User: The target is the nitrous oxide reductase accessory protein NosL from Rummeliibacillus.

Target sequence: MPENTDCAFCNMVVYQQNVPLGVFSAQAIKKTGKVVYYDDISCLLYDEVKNRETNKKYVRDYKTLNWVQAEKATYVKTSLTSPMDDGYIYFAKEVEAKNYIAKHLGTKIVPFQAVQKESVQKYQ

Starting nanobody, numbered sequentially: QVKLEESGGGLVQAGGSLRLSCAASGRLSSNVNSGWFRQTPGKERELVAAISYSGSSTHYADSVKGRFTISRDNAKSTVYLQMNSLKPEDTAVYYCAADDRDEFGFYWGPGTQVTVSS

A model of the two together, with the target as the first chain:
């Protein structure tokens, strides 16, 4: 991810993975081939609703900070203050998401389809 | 359970200095990224500075480079923000954050107000 990258939806700074708010970042590849970045998955999904498009998209694995396909990630709903305040974090491996929720009361695994549905409803 | 607590905020004249401290009560691993964020009413929290556990990697917002210095003392489980040459634009609530990659813990402090008068 380039330095000084702005979110393609809200135009706020997108932080590198080694900054605390960087863990929430997301990436999409537009049909033009352009790579764009977002504060979190919610910002990315808002942009897809706004532009009526579906792109290849990636989120940060919470354990490793590596990019993982957004549709293959396991999502955990948390009370964390994320950039769009939806509190989602992402895991490449379900076992690591289960380890997380065992340590953090009030958190739960949600399917990606629920994240998508919430984002569509909330944007409108 | 880890708790973060900021201290050192307050009212200061423009051009002055403050030193913020963020103490952790509880165990953070040696694989933690820490930082200071700030927020004004009606805006999202923005990065001020970030530091790796070893202190070897630091990042600063462009607006504070050359004026602010982040540091840490791991023996005291404390992260510091030295703020020099303060400007009224630096007025905000300052939050410390810790992202512990080994324990899967992400923590915010409750925040400390910094007010810079002209």
């Amino acid at each position: 991810m380039p330095e000084n990258t702005d979110c393609a939806f809200c135009n706020m700074v997108v932080y590198q993975q080694n900054v605390p708010l960087g863990v929430f970042s997301a990436q999409a590849i537009k049909k033009t081939g352009k790579v764009v970045y977002y504060d979190d998955i919610s910002c990315l999904l808002y942009d897809e609703v706004k532009n009526r498009e579906t792109n290849k998209k990636y989120v940060r694995d919470y354990k490793t900070l590596n990019w993982v396909q957004a549709e293959k990630a396991t999502y955990v709903k948390t009370s964390l203050t994320s950039p769009m305040d939806d509190g989602y974090i992402y895991f490449a491996k379900e076992v690591e998401a289960k380890n997380y929720i065992a340590k953090h009361l009030g958190t739960k695994i949600v399917p990606f389809q629920a994240v998508q549905k919430e984002s569509v409803q909330k944007y409108q | 359970q880890v708790k973060l607590e900021e201290s050192g905020g307050g009212l200061v004249q423009a051009g002055g200095s403050l030193r913020l401290s963020c103490a952790a009560s509880g165990r953070l691993s040696s694989n933690v990224n820490s930082g200071w964020f700030r927020q004004t009413p009606g805006k999202e929290r923005e990065l001020v500075a970030a530091i790796s556990y070893s202190g070897s990697s630091t990042h600063y917002a462009d607006s504070v480079k050359g004026r602010f210095t982040i540091s840490r003392d791991n023996a005291k489980s404390t992260v510091y923000l030295q703020m020099n040459s303060l400007k009224p634009e630096d007025t905000a609530v300052y939050y410390c954050a810790a992202d512990d990659r080994d324990e899967f813990g992400f923590y915010w402090g409750p925040g400390t107000q910094v007010t810079v008068s002209s």

All structures and binding effects here come from computation, not measurement. How does p.Asp99Phe alter the way the binder recognises the target?

Model: Predicted recognition worsens. Asp99, in the binder's CDR3, rests against target Pro20, and with phenylalanine the model finds no reliable binding arrangement. The ring may be too bulky here.

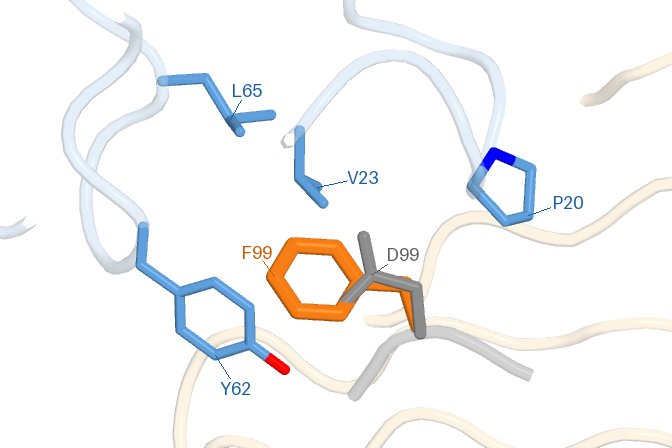
Binder p.Asp99Phe near target Pro20 and Tyr62, with the old side chain gray, the new one orange and target residues blue. Throughout, dashed lines are the polar contacts of just the one model drawn; the discussion ignores those that don't recur across predictions.

User: What verdict would you give p.Asn33Arg with p.Ser34Arg?

Model: Unfavourable; predicted binding goes down. In CDR1, Asn33 lies against target Asn18, while Ser34 grazes target Pro20. With two long, positive side chains there, the binder cannot be placed confidently, though neither substitution can be blamed individually.

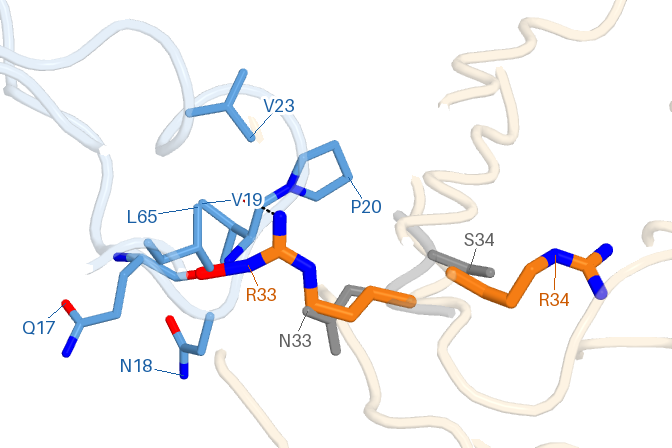
Binder p.Asn33Arg and p.Ser34Arg near target Asn18 and Pro20.

User: Does p.Asn33Tyr weaken or strengthen the grip on the target?

Model: It weakens the predicted grip. The small amide beside target Asn18 becomes a large ring, and no dependable complex emerges. Both variants that enlarge position 33 fare worse, suggesting limited room.

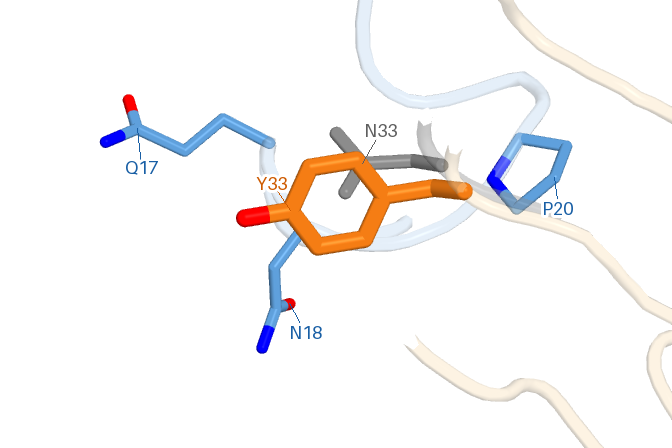
Binder p.Asn33Tyr near target Gln17, Asn18 and Pro20.

User: Weaker or stronger: the binder with p.Asp99Tyr?

Model: Weaker, by prediction. Like phenylalanine, tyrosine in place of the aspartate touching target Pro20 leaves the docking uncertain. Its hydroxyl offers no rescue, so the ring's size is the likely problem.

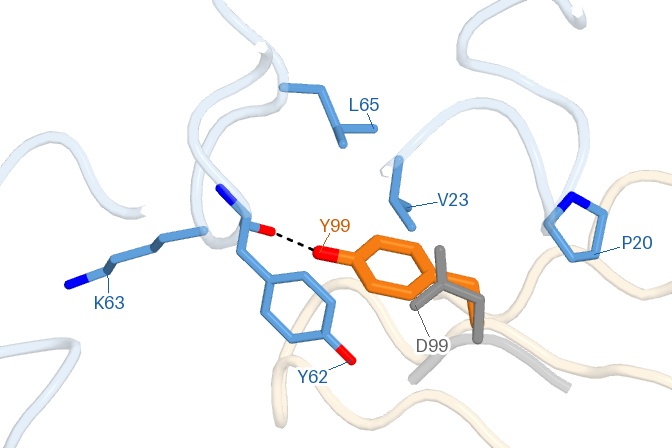
Binder p.Asp99Tyr near target Pro20, Val23 and Tyr62.

User: Sort p.Phe106Tyr into one of three bins: stronger binder, weaker binder or no change.

Model: Weaker binder, as modelled. Phe106 in CDR3 sits against target Pro20, Val23, Phe24 and Leu80, whereas the variant has no convincing placement. This nonpolar patch probably accommodates an added hydroxyl poorly, since burying one without a hydrogen-bond partner is costly.

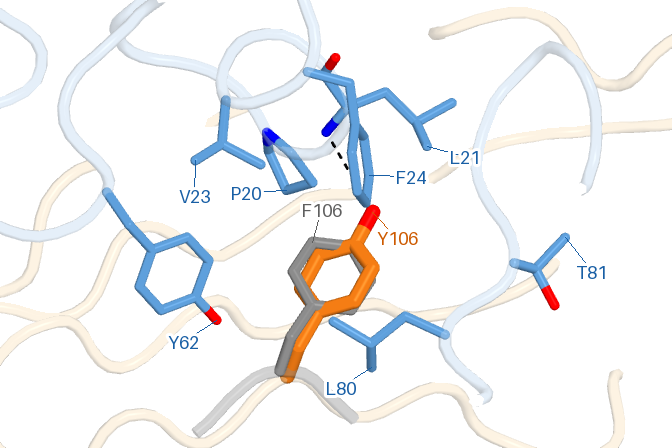
Binder p.Phe106Tyr near target Pro20, Val23, Phe24 and Leu80.

User: Does the p.Asp99Asn variant outperform the current lead, still the starting nanobody?

Model: Yes, it is predicted to, and it becomes the current lead. Asparagine keeps the contact with target Pro20 and adds a hydrogen bond to target Tyr62. It is about the size of aspartate, but neutral and able to donate hydrogen bonds, which may suit this partly nonpolar spot.

Elsewhere, binder Asn33 and Ser57 gain hydrogen bonds to the target's Gln17 backbone and Asn18, respectively, and binder Lys65 forms a salt bridge with target Glu3. Binder Phe37 loses target Pro20, and binder Leu47 and Arg101 lose backbone hydrogen bonds.

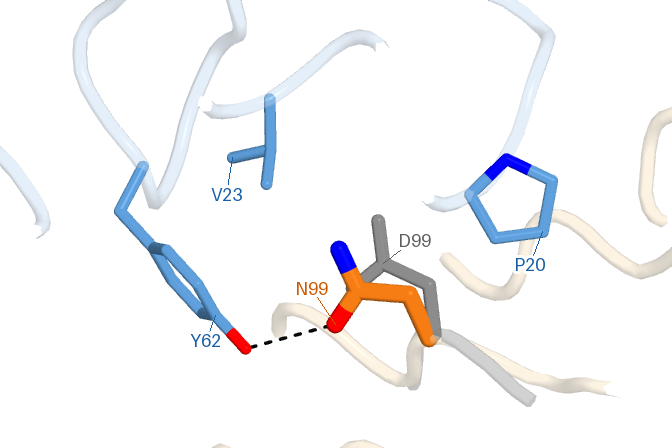
Binder p.Asp99Asn near target Pro20, Val23 and Tyr62.

User: How does p.Gly35Phe affect recognition?

Model: Predicted recognition worsens sharply. Gly35 in CDR1 only brushes target Pro20, yet phenylalanine leaves no credible complex. What looks like a gap to fill may be clearance that the target's proline needs.

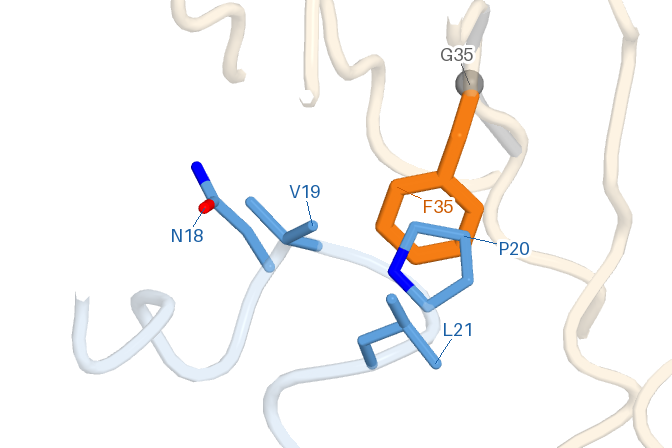
Binder p.Gly35Phe overlaid on the current lead's pose, near target Val19, Pro20 and Leu21.

User: What is your verdict on p.Gly35Met?

Model: Very unfavourable; predicted binding drops steeply. Methionine is more flexible than phenylalanine, but again the binder has no trustworthy placement. Even an unbranched chain seems too large beside target Pro20.

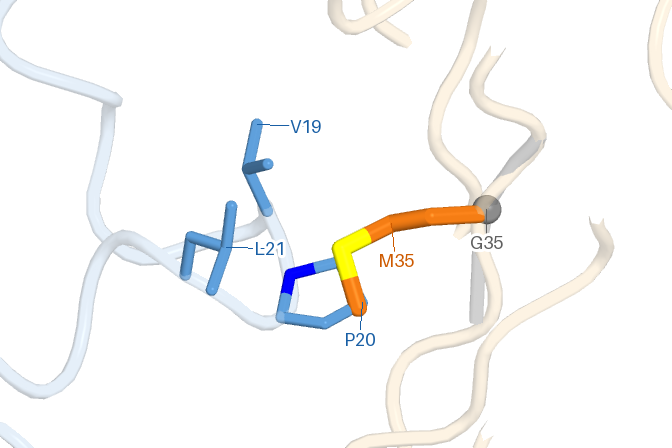
Binder p.Gly35Met overlaid on the current lead's pose, near target Val19, Pro20 and Leu21.

User: Does p.Phe106Leu loosen or tighten the grip?

Model: It tightens the modelled grip and joins Asn99 in the current lead. In the preceding lead, Phe106 touches target Pro20, Leu21 and Leu80; leucine keeps the last two. Meanwhile, binder Phe37 regains target Pro20, and binder Asn99 hydrogen-bonds to that proline's backbone. A smaller, still nonpolar side chain may let its neighbours settle closer.

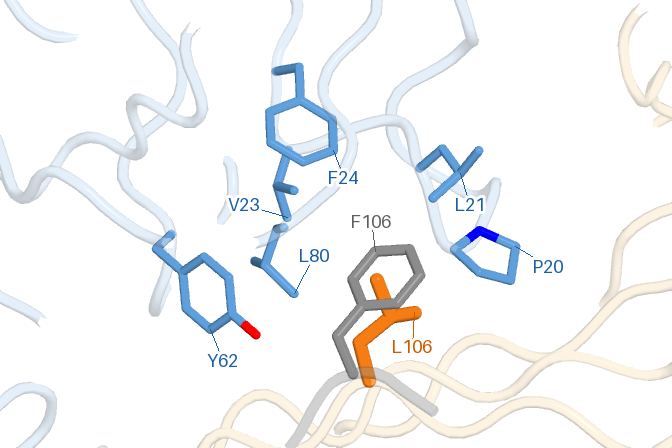
Binder p.Phe106Leu near target Pro20, Leu21 and Leu80.

User: Weaker or stronger with both p.Gly35Trp and p.Glu103Tyr?

Model: Much weaker in the prediction, with no reliable docking. Binder Glu103, in CDR3, makes a salt bridge and a backbone hydrogen bond with target Lys103, and tyrosine cannot supply the charge. Tryptophan probably crowds target Pro20, as other large residues at position 35 appear to. The two effects cannot be separated.

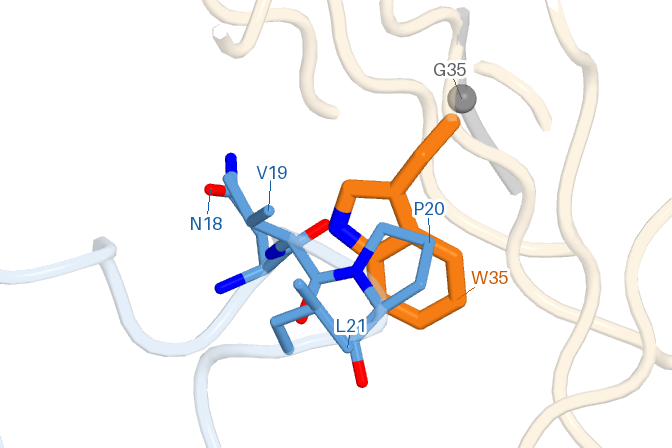
Binder p.Gly35Trp overlaid on the current lead's pose, near target Asn18, Val19 and Pro20.

User: Which bin does p.His59Thr belong in: stronger, weaker or no change?

Model: Weaker, by a wide predicted margin. His59 in CDR2 only skims target Glu3, Gln16, Asn18 and Val19 in the current lead, yet with threonine the model cannot settle on a complex. Such light contacts do not explain so large a loss.

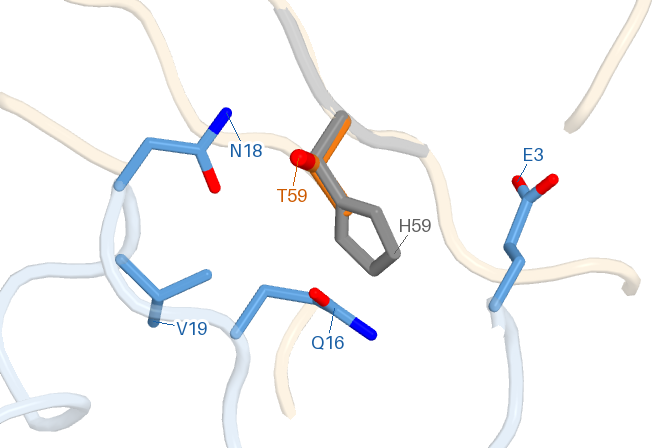
Binder p.His59Thr overlaid on the current lead's pose, near target Glu3, Gln16, Asn18 and Val19.

User: Does the variant with p.Ala97Leu and p.Arg101Leu outperform the current lead?

Model: Yes, in the model it does, and both CDR3 substitutions are carried forward. Leu97 meets target Pro20, as alanine does. Leu101 gives up arginine's hydrogen bond to the target's Lys63 backbone, but keeps target Leu65 and adds target Tyr62.

Binder Asn99 now also leans on target Tyr62 while losing its hydrogen bond to Pro20. Binder Phe104 picks up target Glu96, and binder Phe37 trades target Pro20 for Val19. Better nonpolar packing plausibly explains the gain, but neither leucine can be credited alone.

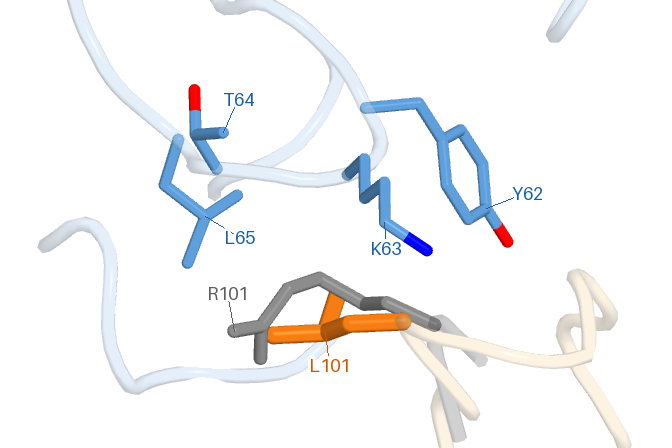
Binder p.Arg101Leu near target Tyr62, Lys63 and Leu65.

User: What does p.Ser34Thr do to recognition?

Model: Predicted recognition is essentially unchanged, so the current lead keeps serine. Both residues just graze target Pro20, and binder Phe37 loses its contact with target Val19. The extra methyl group seems tolerated but unhelpful.

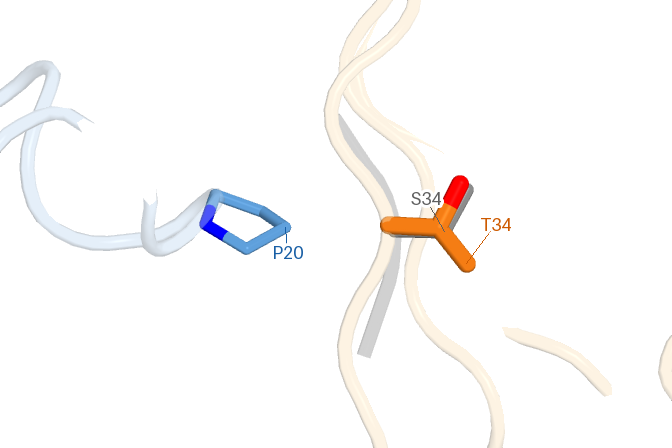
Binder p.Ser34Thr near target Pro20.

User: What verdict would you give p.Leu97Thr with p.Gly105Asn?

Model: Strongly unfavourable; predicted binding falls a long way. Thr97 still touches target Pro20, and Asn105 hydrogen-bonds to target His104, which glycine merely brushes, so the contacts do not account for the drop. Threonine may cover the proline less well, or CDR3 may need glycine's backbone freedom; this pair cannot tell us which.

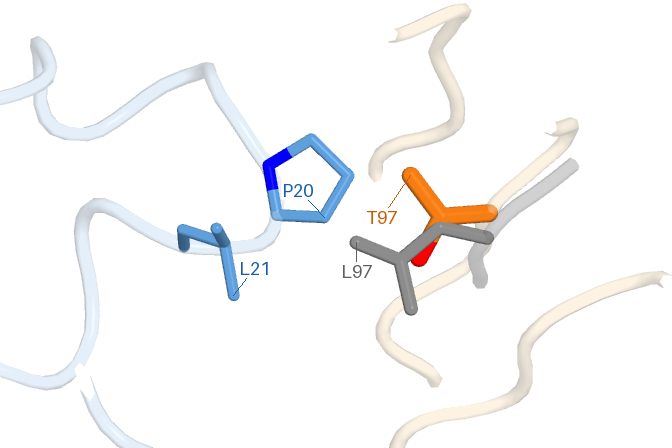
Binder p.Leu97Thr near target Pro20 and Leu21.

User: Does p.Gly35Ala weaken or strengthen the grip?

Model: Neither; the predicted grip is about the same, and glycine stays. Alanine makes fuller contact with target Pro20, but binder Leu106 loses its own contact with that proline. There seems to be room for a methyl group, with no net benefit.

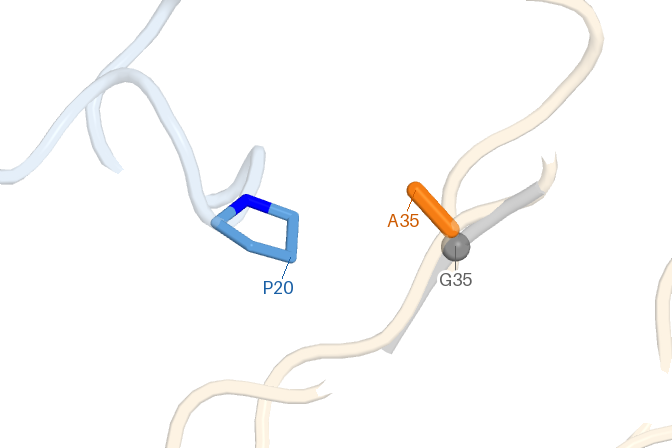
Binder p.Gly35Ala near target Pro20.

User: Which design is best overall, and what does this target want from a binder?

Model: The best carries p.Ala97Leu, p.Asp99Asn, p.Arg101Leu and p.Phe106Leu. It is predicted to bind far better than the starting nanobody, with moderate confidence in the modelled interface.

Final sequence: QVKLEESGGGLVQAGGSLRLSCAASGRLSSNVNSGWFRQTPGKERELVAAISYSGSSTHYADSVKGRFTISRDNAKSTVYLQMNSLKPEDTAVYYCLANDLDEFGLYWGPGTQVTVSS

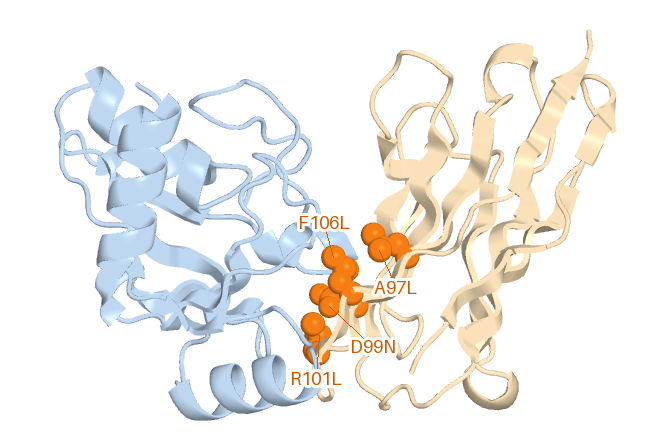
The final complex, with the target pale blue, the binder pale orange and the substituted side chains as orange spheres.

The predictions favour compact, mostly nonpolar side chains around target Pro20 and Tyr62. Binder Leu97 covers Pro20, Leu106 meets Pro20, Phe24 and Leu80, and Leu101 lies on Tyr62 and Leu65, although the support for Leu97 and Leu101 is joint. Position 99 does best with a small, neutral amide that hydrogen-bonds to Tyr62.

Around that centre, binder Phe37, Leu47 and Trp108 cover the target's Tyr15, Val19 and Leu21 between them, while binder Phe104 lies among target Tyr62, Phe91 and Tyr100. Binder Asp102 and Glu103 pair with target Lys63 and Lys103, and binder Ser57 hydrogen-bonds to target Asn18. None of these binder residues is tested alone.

The predictions also favour keeping binder His59, with glycine or alanine at 35. They argue against bulky residues at 33, 35 and 99, tyrosine at 106, and Thr97 combined with Asn105.